# Tuning an antibody Fv against D-aminoacyl-tRNA deacylase

The target is D-aminoacyl-tRNA deacylase from the fungal group leotiomyceta, an enzyme that removes D-amino acids from mischarged tRNAs. The site combines a helix that runs from acidic to hydrophobic, the loop leading into it, and neighboring, mostly nonpolar strands.

The target sequence, possibly a single domain: MKAILQRVLSASVTVDKQLISSIGKGVLVFAAVAPGDTEKDVETLATKVLKMRLWDDEAGGRWKHNVQDIHGEVLCGA

The starting Fv: VH: QVQLQESGPGLVKPSQTLSLTCSFSGFSNVLFIYEVGWIRQPSGKGLEWLAHIELVGGPYYNPSLKSRLTISKDTSKNQVSLKITSVTAADTAVYFCARAVILMRKFSSWGQGTLVTVSS VL: DIQMTQSTSSLSASVGDRVTITCRASQSISNYLNWYQQKPGKAVKLLIYWATSLQSGVPSRFSGSGSGTDYTLTISSLQQEDFATYFCQQSVQLPWTFGQGTKLEIK

Predicted complex (target, then binder):
Amino acid sequence: MKAILQRVLSASVTVDKQLISSIGKGVLVFAAVAPGDTEKDVETLATKVLKMRLWDDEAGGRWKHNVQDIHGEVLCGA
Amino acid sequence: QVQLQESGPGLVKPSQTLSLTCSFSGFSNVLFIYEVGWIRQPSGKGLEWLAHIELVGGPYYNPSLKSRLTISKDTSKNQVSLKITSVTAADTAVYFCARAVILMRKFSSWGQGTLVTVSS
Amino acid sequence: DIQMTQSTSSLSASVGDRVTITCRASQSISNYLNWYQQKPGKAVKLLIYWATSLQSGVPSRFSGSGSGTDYTLTISSLQQEDFATYFCQQSVQLPWTFGQGTKLEIK
Repeated sequence: MKAILQRVLSASVTVDKQLISSIGKGVLVFAAVAPGDTEKDVETLATKVLKMRLWDDEAGGRWKHNVQDIHGEVLCGA
Repeated sequence: QVQLQESGPGLVKPSQTLSLTCSFSGFSNVLFIYEVGWIRQPSGKGLEWLAHIELVGGPYYNPSLKSRLTISKDTSKNQVSLKITSVTAADTAVYFCARAVILMRKFSSWGQGTLVTVSS
Repeated sequence: DIQMTQSTSSLSASVGDRVTITCRASQSISNYLNWYQQKPGKAVKLLIYWATSLQSGVPSRFSGSGSGTDYTLTISSLQQEDFATYFCQQSVQLPWTFGQGTKLEIK
């Protein structure tokens, strides 16, 4: 399973000109599952995404905060 | 352990709105990967997917019933709800809720189902 | 919509038999094919996903095969607890659709 993460100020998914989902500040995850991948593999990836430090802290320390620390959202798409 | 439980009215009169609630537990804290869906089964018949909703995201509906369906979520209560308006005898079925992990395209855990009968 | 057809509505078999259940899609579904087991009054159980992948906790006597439009579920040595109704389901595109089921009965 491979994933690409993008830090965003906002993201949305539109299908047939209908908005299906959207987020504000957070992480956009593009992931592809392969034969042999399990639900556990997806859960493991998701946990890593939540823990990844992609934002600076309030004192300007680089990459100290994860998406939960900033109260951000995660949107996953294929 | 992942668990899902359906709650419904049992009996509904024609033309009324059928409301169903799915209460779930045992999901991991990574809610953005989960979907909860509704599938129904009329007596002696096959399964029909009705709708599902991403717990961090939006709904998807079966086009054959779309104008009558509303799926909603309350993740603070661990609940997903389905409403079906203007019911008829054709809506009599066992209603199941089920969990999917996004991208896996499968319903990996199901509730036991709840029977709803539409009768005057 | 993709129509899923299980040509056999019921099968009779004995404990120990090798059983196959077939499913045909009205168009190619690229192995996005799931198999479910249903017993009266119980939660539906996922057995096989993506045509060949065994769901966690499912006995290895269950296996799936096929490609394109034609898929099979095989039970290599039937057990007493395997008497149930089996449904295939495509998940390549919405609306997700199910076969009408194959009831496996004791002979």

All structures and binding changes here are computed predictions, not experimental observations. Antibody residues carry H: for heavy or L: for light, and target residues have no prefix. Numbering is sequential along each chain, not Kabat or IMGT.

At the start, H:V30, H:F32 and H:I33 cover the helix around A46, CDR-H2 meets the strand at I20, and CDR-H3 reaches from E39 to C76. Each mutant is built on and compared with the reference, meaning the best design so far.

## 1. H:Y60N + L:Y32N

This pair is expected to reduce affinity. H:Y60 in CDR-H2 rests against I20, while L:Y32 in CDR-L1 has no stable contact. The mutant cannot be placed reliably on the target. Asparagine would offer I20 less nonpolar surface than tyrosine does, but the two mutations cannot be judged separately here.

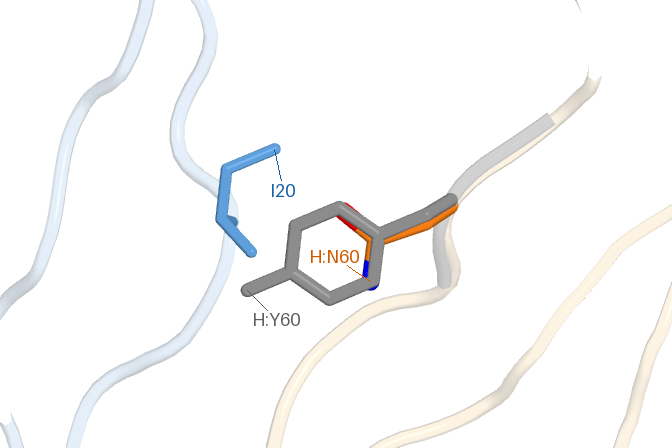
H:Y60N near I20, overlaid on the reference pose, with the old side chain gray, the new one orange and target residues blue. The close-ups each come from a single predicted structure, whose polar contacts are dashed; only those that persist from model to model count as bonds in the text.

## 2. H:V56E

H:V56E is also expected to reduce affinity, so the starting design remains the reference. The CDR-H2 valine only grazes V74, and with glutamate the binding geometry becomes uncertain. A charge beside a hydrophobic residue may be unwelcome in this background, though so light a contact is thin evidence.

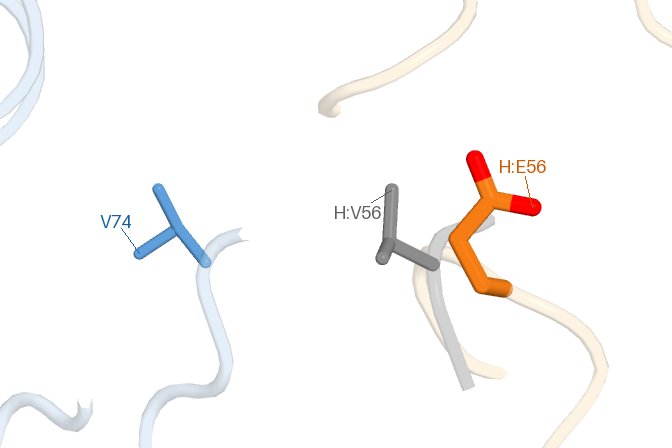
H:V56E beside V74, superimposed on the reference pose.

## 3. L:Y49F

Affinity is expected to stay about the same, and the mutation is not kept. Framework residue L:Y49 hydrogen bonds to the backbone of D37, whereas phenylalanine lacks the hydroxyl and makes no lasting contact. That bond seems to contribute little, perhaps because water can satisfy the loop backbone equally well.

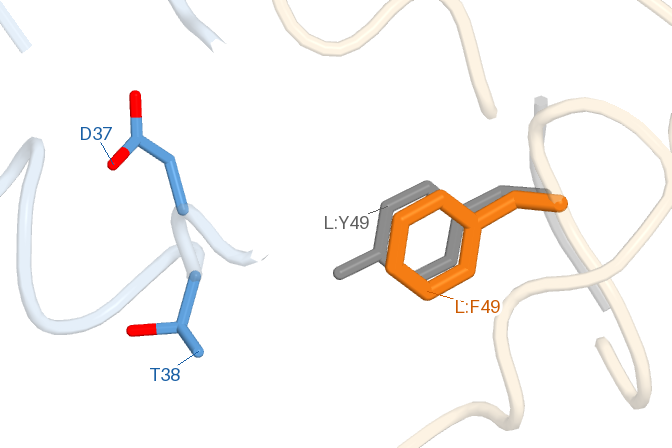
L:Y49F with target residues D37 and T38.

## 4. H:V56E + H:K106N

Together these are expected to enhance affinity, and both enter the reference. H:E56 loses the light touch on V74. In CDR-H3, H:K106 gives up its packing and salt bridge with E39, which the asparagine only brushes. Elsewhere, H:E54 and the H:G58 backbone gain hydrogen bonds to S21.

Since H:V56E alone fares worse, H:K106N makes the difference in this background, although it is not tested by itself. Loosening the hold on E39 may let CDR-H2 settle more closely against the strand.

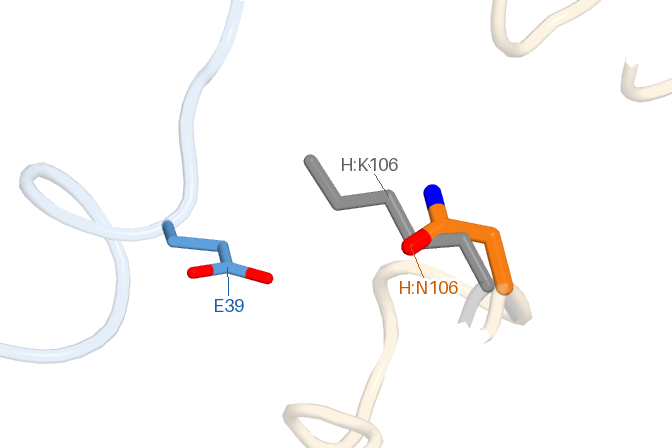
H:K106N next to target residue E39.

## 5. H:L103P + H:R105K

This CDR-H3 pair is expected to reduce affinity sharply. In the reference, H:L103 lies against V33 and A78, and H:R105 has no consistent partner on the target. No dependable complex emerges for the mutant. Either substitution could alter the loop's shape, so proline cannot take the blame alone.

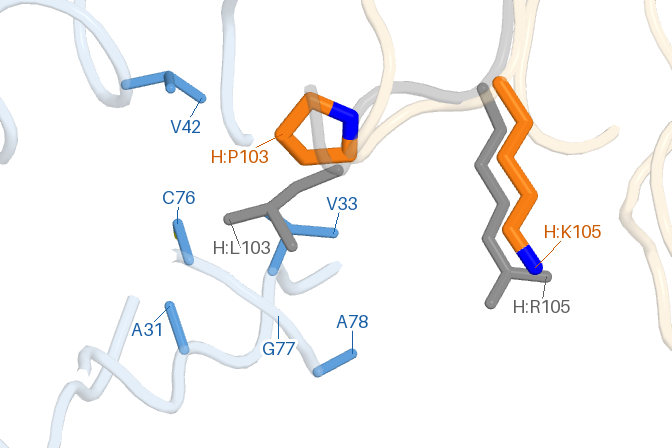
H:L103P + H:R105K overlaid on the reference pose, near V33, V42, C76 and A78.

## 6. H:F32L + H:V101Y + H:L103T

A large reduction in affinity is expected. All three original residues provide packing: H:F32 against A46, L50, V74 and C76, H:V101 against E39 and V42, and H:L103 against V33 and A78. The mutant's placement is unresolved. Shrinking the aromatic residue, enlarging the valine and making the leucine polar could each spoil the fit.

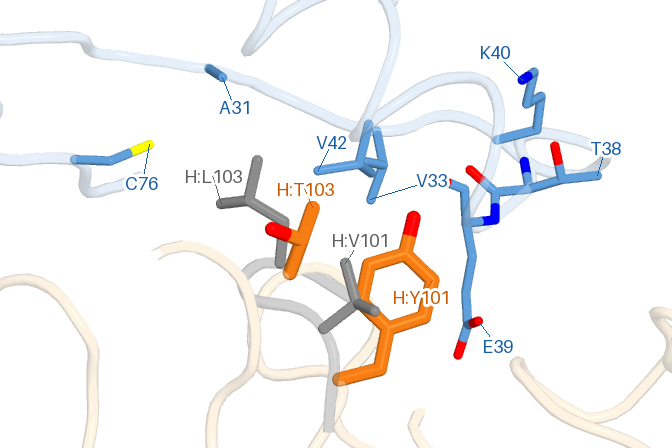
H:L103T + H:V101Y on the reference pose, with target residues including V33, E39 and V42.

## 7. H:G58A

Adding just a methyl group is expected to reduce affinity greatly. H:G58 uses its backbone to hydrogen bond with the I20 backbone and with S21, and the alanine mutant has no reliable binding mode. Alanine has the same backbone groups, so the likely problem is crowding, or a turn conformation that only glycine adopts comfortably.

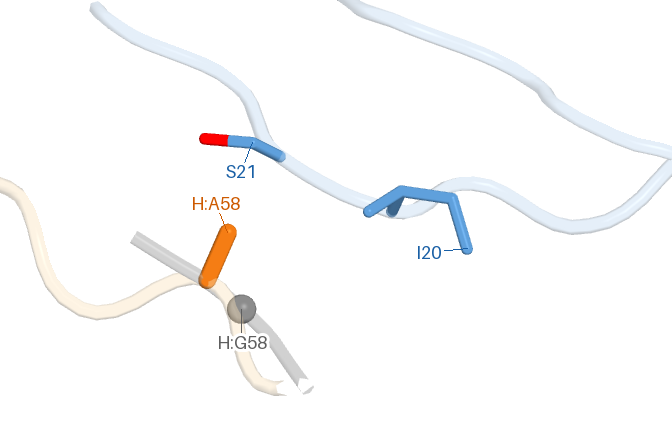
H:G58A beside target residues I20 and S21.

## 8. H:L103P + H:N106M

This combination is expected to reduce affinity substantially, leaving mutant 4 as the reference. It replaces the leucine that covers V33 and A78, along with the asparagine that skims E39. With no trustworthy structure for the new complex, the contacts cannot say which change is responsible.

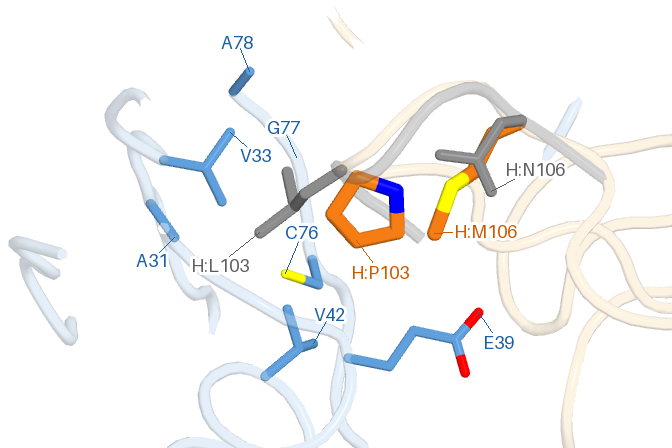
H:L103P + H:N106M superimposed on the reference pose, near V33, E39, V42 and A78.

## 9. H:L103P + H:N106M + L:Y32N

The triple mutant is expected to enhance affinity and becomes the reference. H:P103 sits against A31, V42 and C76, where leucine reaches V33 and A78 instead. H:M106 packs along E39, plausibly using the glutamate's nonpolar stem, and H:Y34 gains packing against E43.

Only L:Y32N separates this from mutant 8, so it is decisive in this background. Yet neither tyrosine nor asparagine there holds a target contact, and the contacts do not explain the rescue. One possibility is that the smaller light-chain residue gives the proline-containing CDR-H3 room to settle.

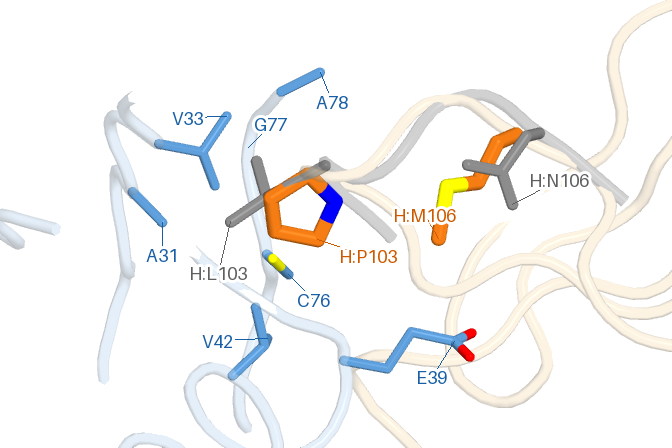
H:L103P + H:N106M among target residues including A31, E39, V42 and C76.

## 10. H:G58L

Leucine here is expected to reduce affinity severely. The reference glycine still bonds through its backbone to I20 and S21, while the mutant cannot be positioned with confidence. This agrees with the alanine result and suggests that the close approach to the strand leaves little room for a side chain, even a hydrophobic one beside I20.

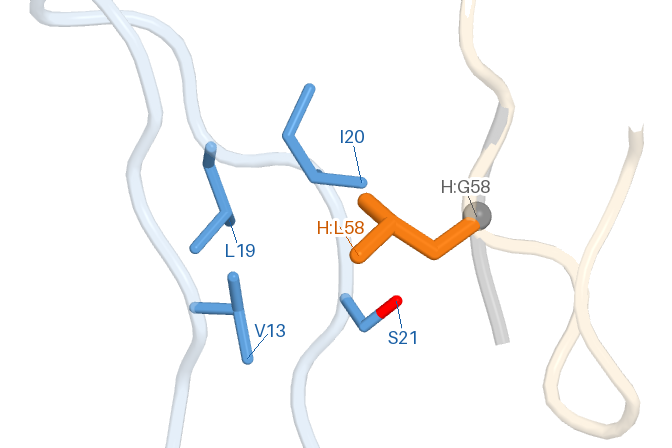
H:G58L overlaid on the reference pose, with V13, L19, I20 and S21.

## 11. H:V101F + H:M104H

These mutations are expected to reduce affinity by a wide margin. H:V101 and H:M104 both press against E39 and V42, with the methionine also reaching T38. The mutant yields no convincing bound arrangement. Rigid rings may fit poorly where a compact valine and a flexible methionine share space, though neither change is tested alone.

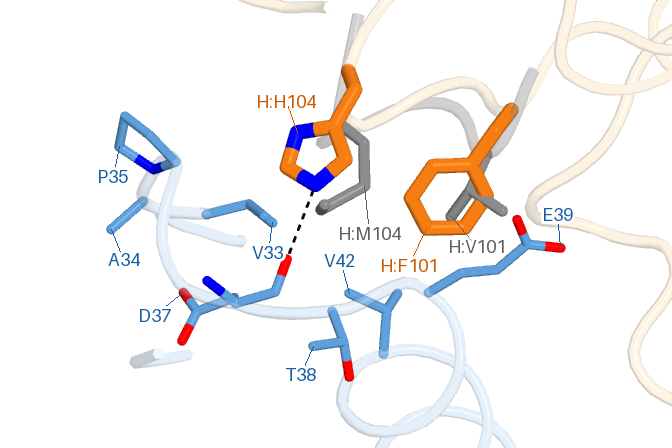
H:M104H + H:V101F with target residues including T38, E39 and V42.

## 12. H:R105Y

Expected affinity is strongly reduced. H:R105 makes only glancing contact with V33, and the tyrosine mutant has no well-defined position on the target. Losing that contact hardly explains so large an effect. The arginine may instead help maintain the shape or charge balance of CDR-H3.

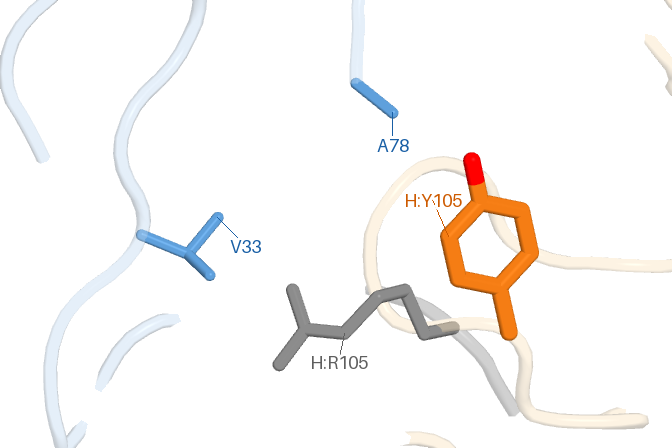
H:R105Y on the reference pose, near V33 and A78.

## 13. H:Y60I + L:I29V + L:V92F

This set is expected to reduce affinity markedly. H:I60 lies against I20 as the tyrosine does, and neither light-chain position engages the target steadily before or after. The contacts therefore leave the loss unexplained. Poorer coverage of I20 and shifts in the light-chain loops are both possible.

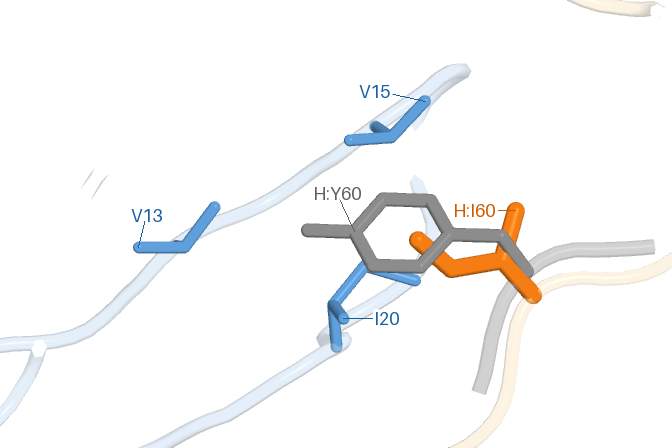
H:Y60I with target residues V13, V15 and I20.

## 14. H:G58A

On the mutant 9 background, H:G58A is again expected to reduce affinity greatly. Glycine's backbone bonds to I20 and S21 give way to an uncertain binding mode. The apparent need for glycine thus persists after the changes in CDR-H3 and the light chain, which points to a local constraint in CDR-H2.

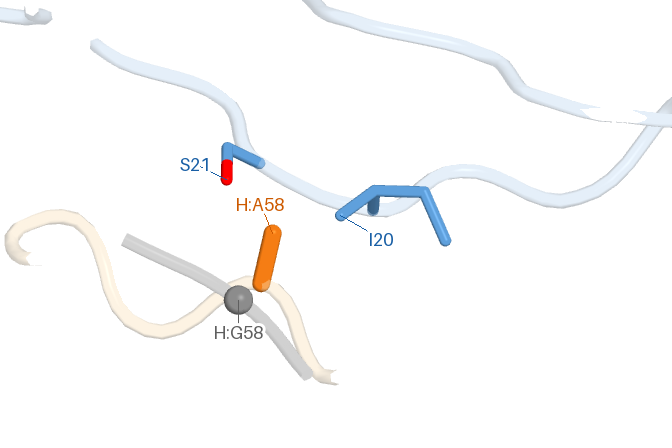
H:G58A superimposed on the reference pose, beside I20 and S21.

## 15. H:Y34D

Aspartate at this CDR-H1 position is expected to reduce affinity steeply. H:Y34 both hydrogen bonds to E43 and leans against it, and the mutant gives no reliable complex. Aspartate is probably too short to do either job, and it would bring a negative charge toward an already acidic helix.

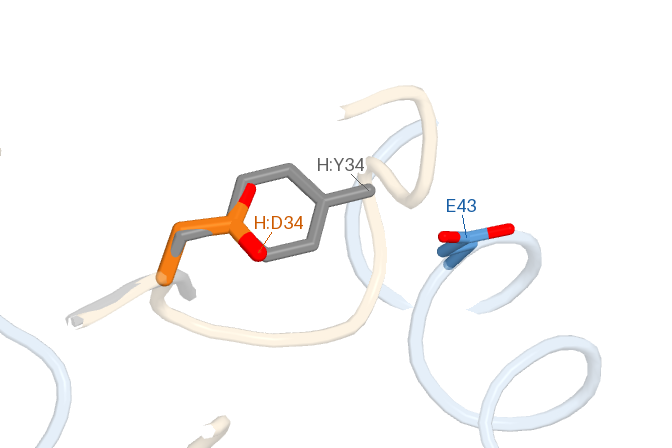
H:Y34D near E43, overlaid on the reference pose.

## 16. H:E35Q

This mutation is expected to enhance affinity, and it is carried forward. Neither glutamate nor glutamine at this CDR-H1 position has a persistent target contact, and elsewhere H:P103 loses its packing with C76, so the contacts do not account for the gain. A reasonable inference is electrostatic: glutamine keeps nearly the same shape while removing a negative charge from an antibody that faces D37, E39 and E43.

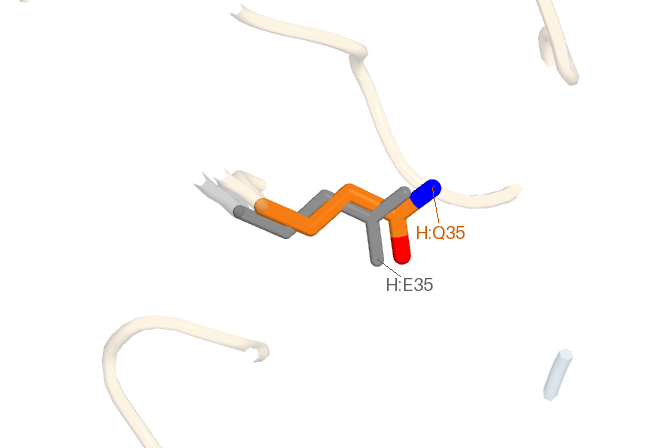
H:E35Q, with no target residue close enough to be drawn.

## 17. H:R99Y + H:S108R + L:S53T

Taken together, these are expected to reduce affinity heavily, and none is kept. The partners of E39 swap roles: the H:R99 salt bridge becomes a tyrosine hydrogen bond, and the H:S108 hydrogen bond becomes an arginine salt bridge. L:S53T removes a faint contact between CDR-L2 and the loop at P35 and G36.

Packing is also lost between H:F32 and V49, H:Y34 and E43, and H:I102 and A78. The new residues may keep E39 satisfied at the price of shifting the wider interface, but no single mutation is isolated.

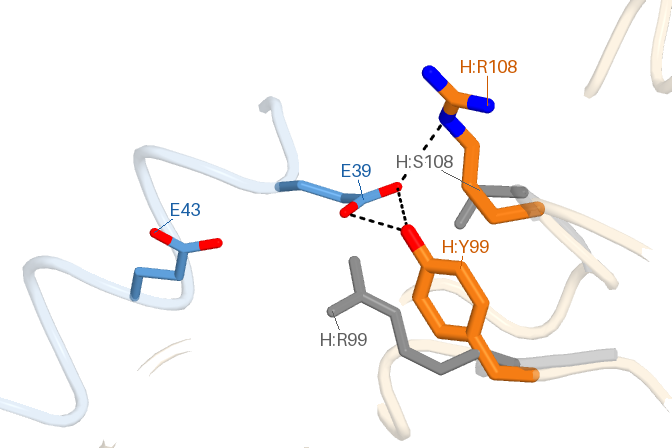
H:R99Y + H:S108R with target residues E39 and E43.

## What this target wants from a binder

The best design is mutant 16, which is expected to enhance affinity greatly over the start, although its predicted interface is only moderately confident. Relative to the starting Fv, it carries H:E35Q + H:V56E + H:L103P + H:K106M + L:Y32N.

Its sequence: VH: QVQLQESGPGLVKPSQTLSLTCSFSGFSNVLFIYQVGWIRQPSGKGLEWLAHIELEGGPYYNPSLKSRLTISKDTSKNQVSLKITSVTAADTAVYFCARAVIPMRMFSSWGQGTLVTVSS VL: DIQMTQSTSSLSASVGDRVTITCRASQSISNNLNWYQQKPGKAVKLLIYWATSLQSGVPSRFSGSGSGTDYTLTISSLQQEDFATYFCQQSVQLPWTFGQGTKLEIK

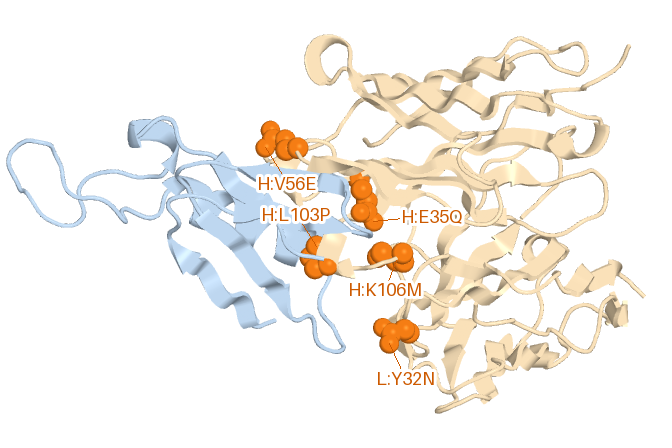
The whole final complex, with the target pale blue, the binder pale orange and side chains that differ from the start as orange spheres.

The predictions favor close hydrophobic coverage of the helix and adjoining strands. Aromatic H:F32 spans A46, V49, L50 and V74, flanked by aliphatic H:V30 and H:I33. In CDR-H3, compact H:V101 and H:P103 and flexible H:M104 surround V42, while H:I102 covers C76 and A78. L:W50 adds a ring against the loop from V33 to D37, where the L:Y49 hydroxyl appears dispensable.

For the acidic residues, the favored partners are positive or neutral. E39 takes a salt bridge from H:R99, a hydrogen bond from H:S108 and packing from H:M106, so the original lysine is not required. E43 pairs with the tyrosine H:Y34, and neutral H:Q35 is preferred to glutamate next door. At the strand, the predictions consistently favor keeping H:G58 as glycine, with H:Y60 against I20 and H:E54 bonded to S21.

They disfavor alanine or leucine in place of H:G58, aspartate at H:Y34 and tyrosine at H:R105. Rings at H:V101 or H:M104 also look risky, though that evidence comes only from combined mutations. Some changes are favored only in company: H:V56E with H:K106N, and H:L103P + H:N106M with L:Y32N. The predictions support making these as groups, including the residues that hold no contact with the target.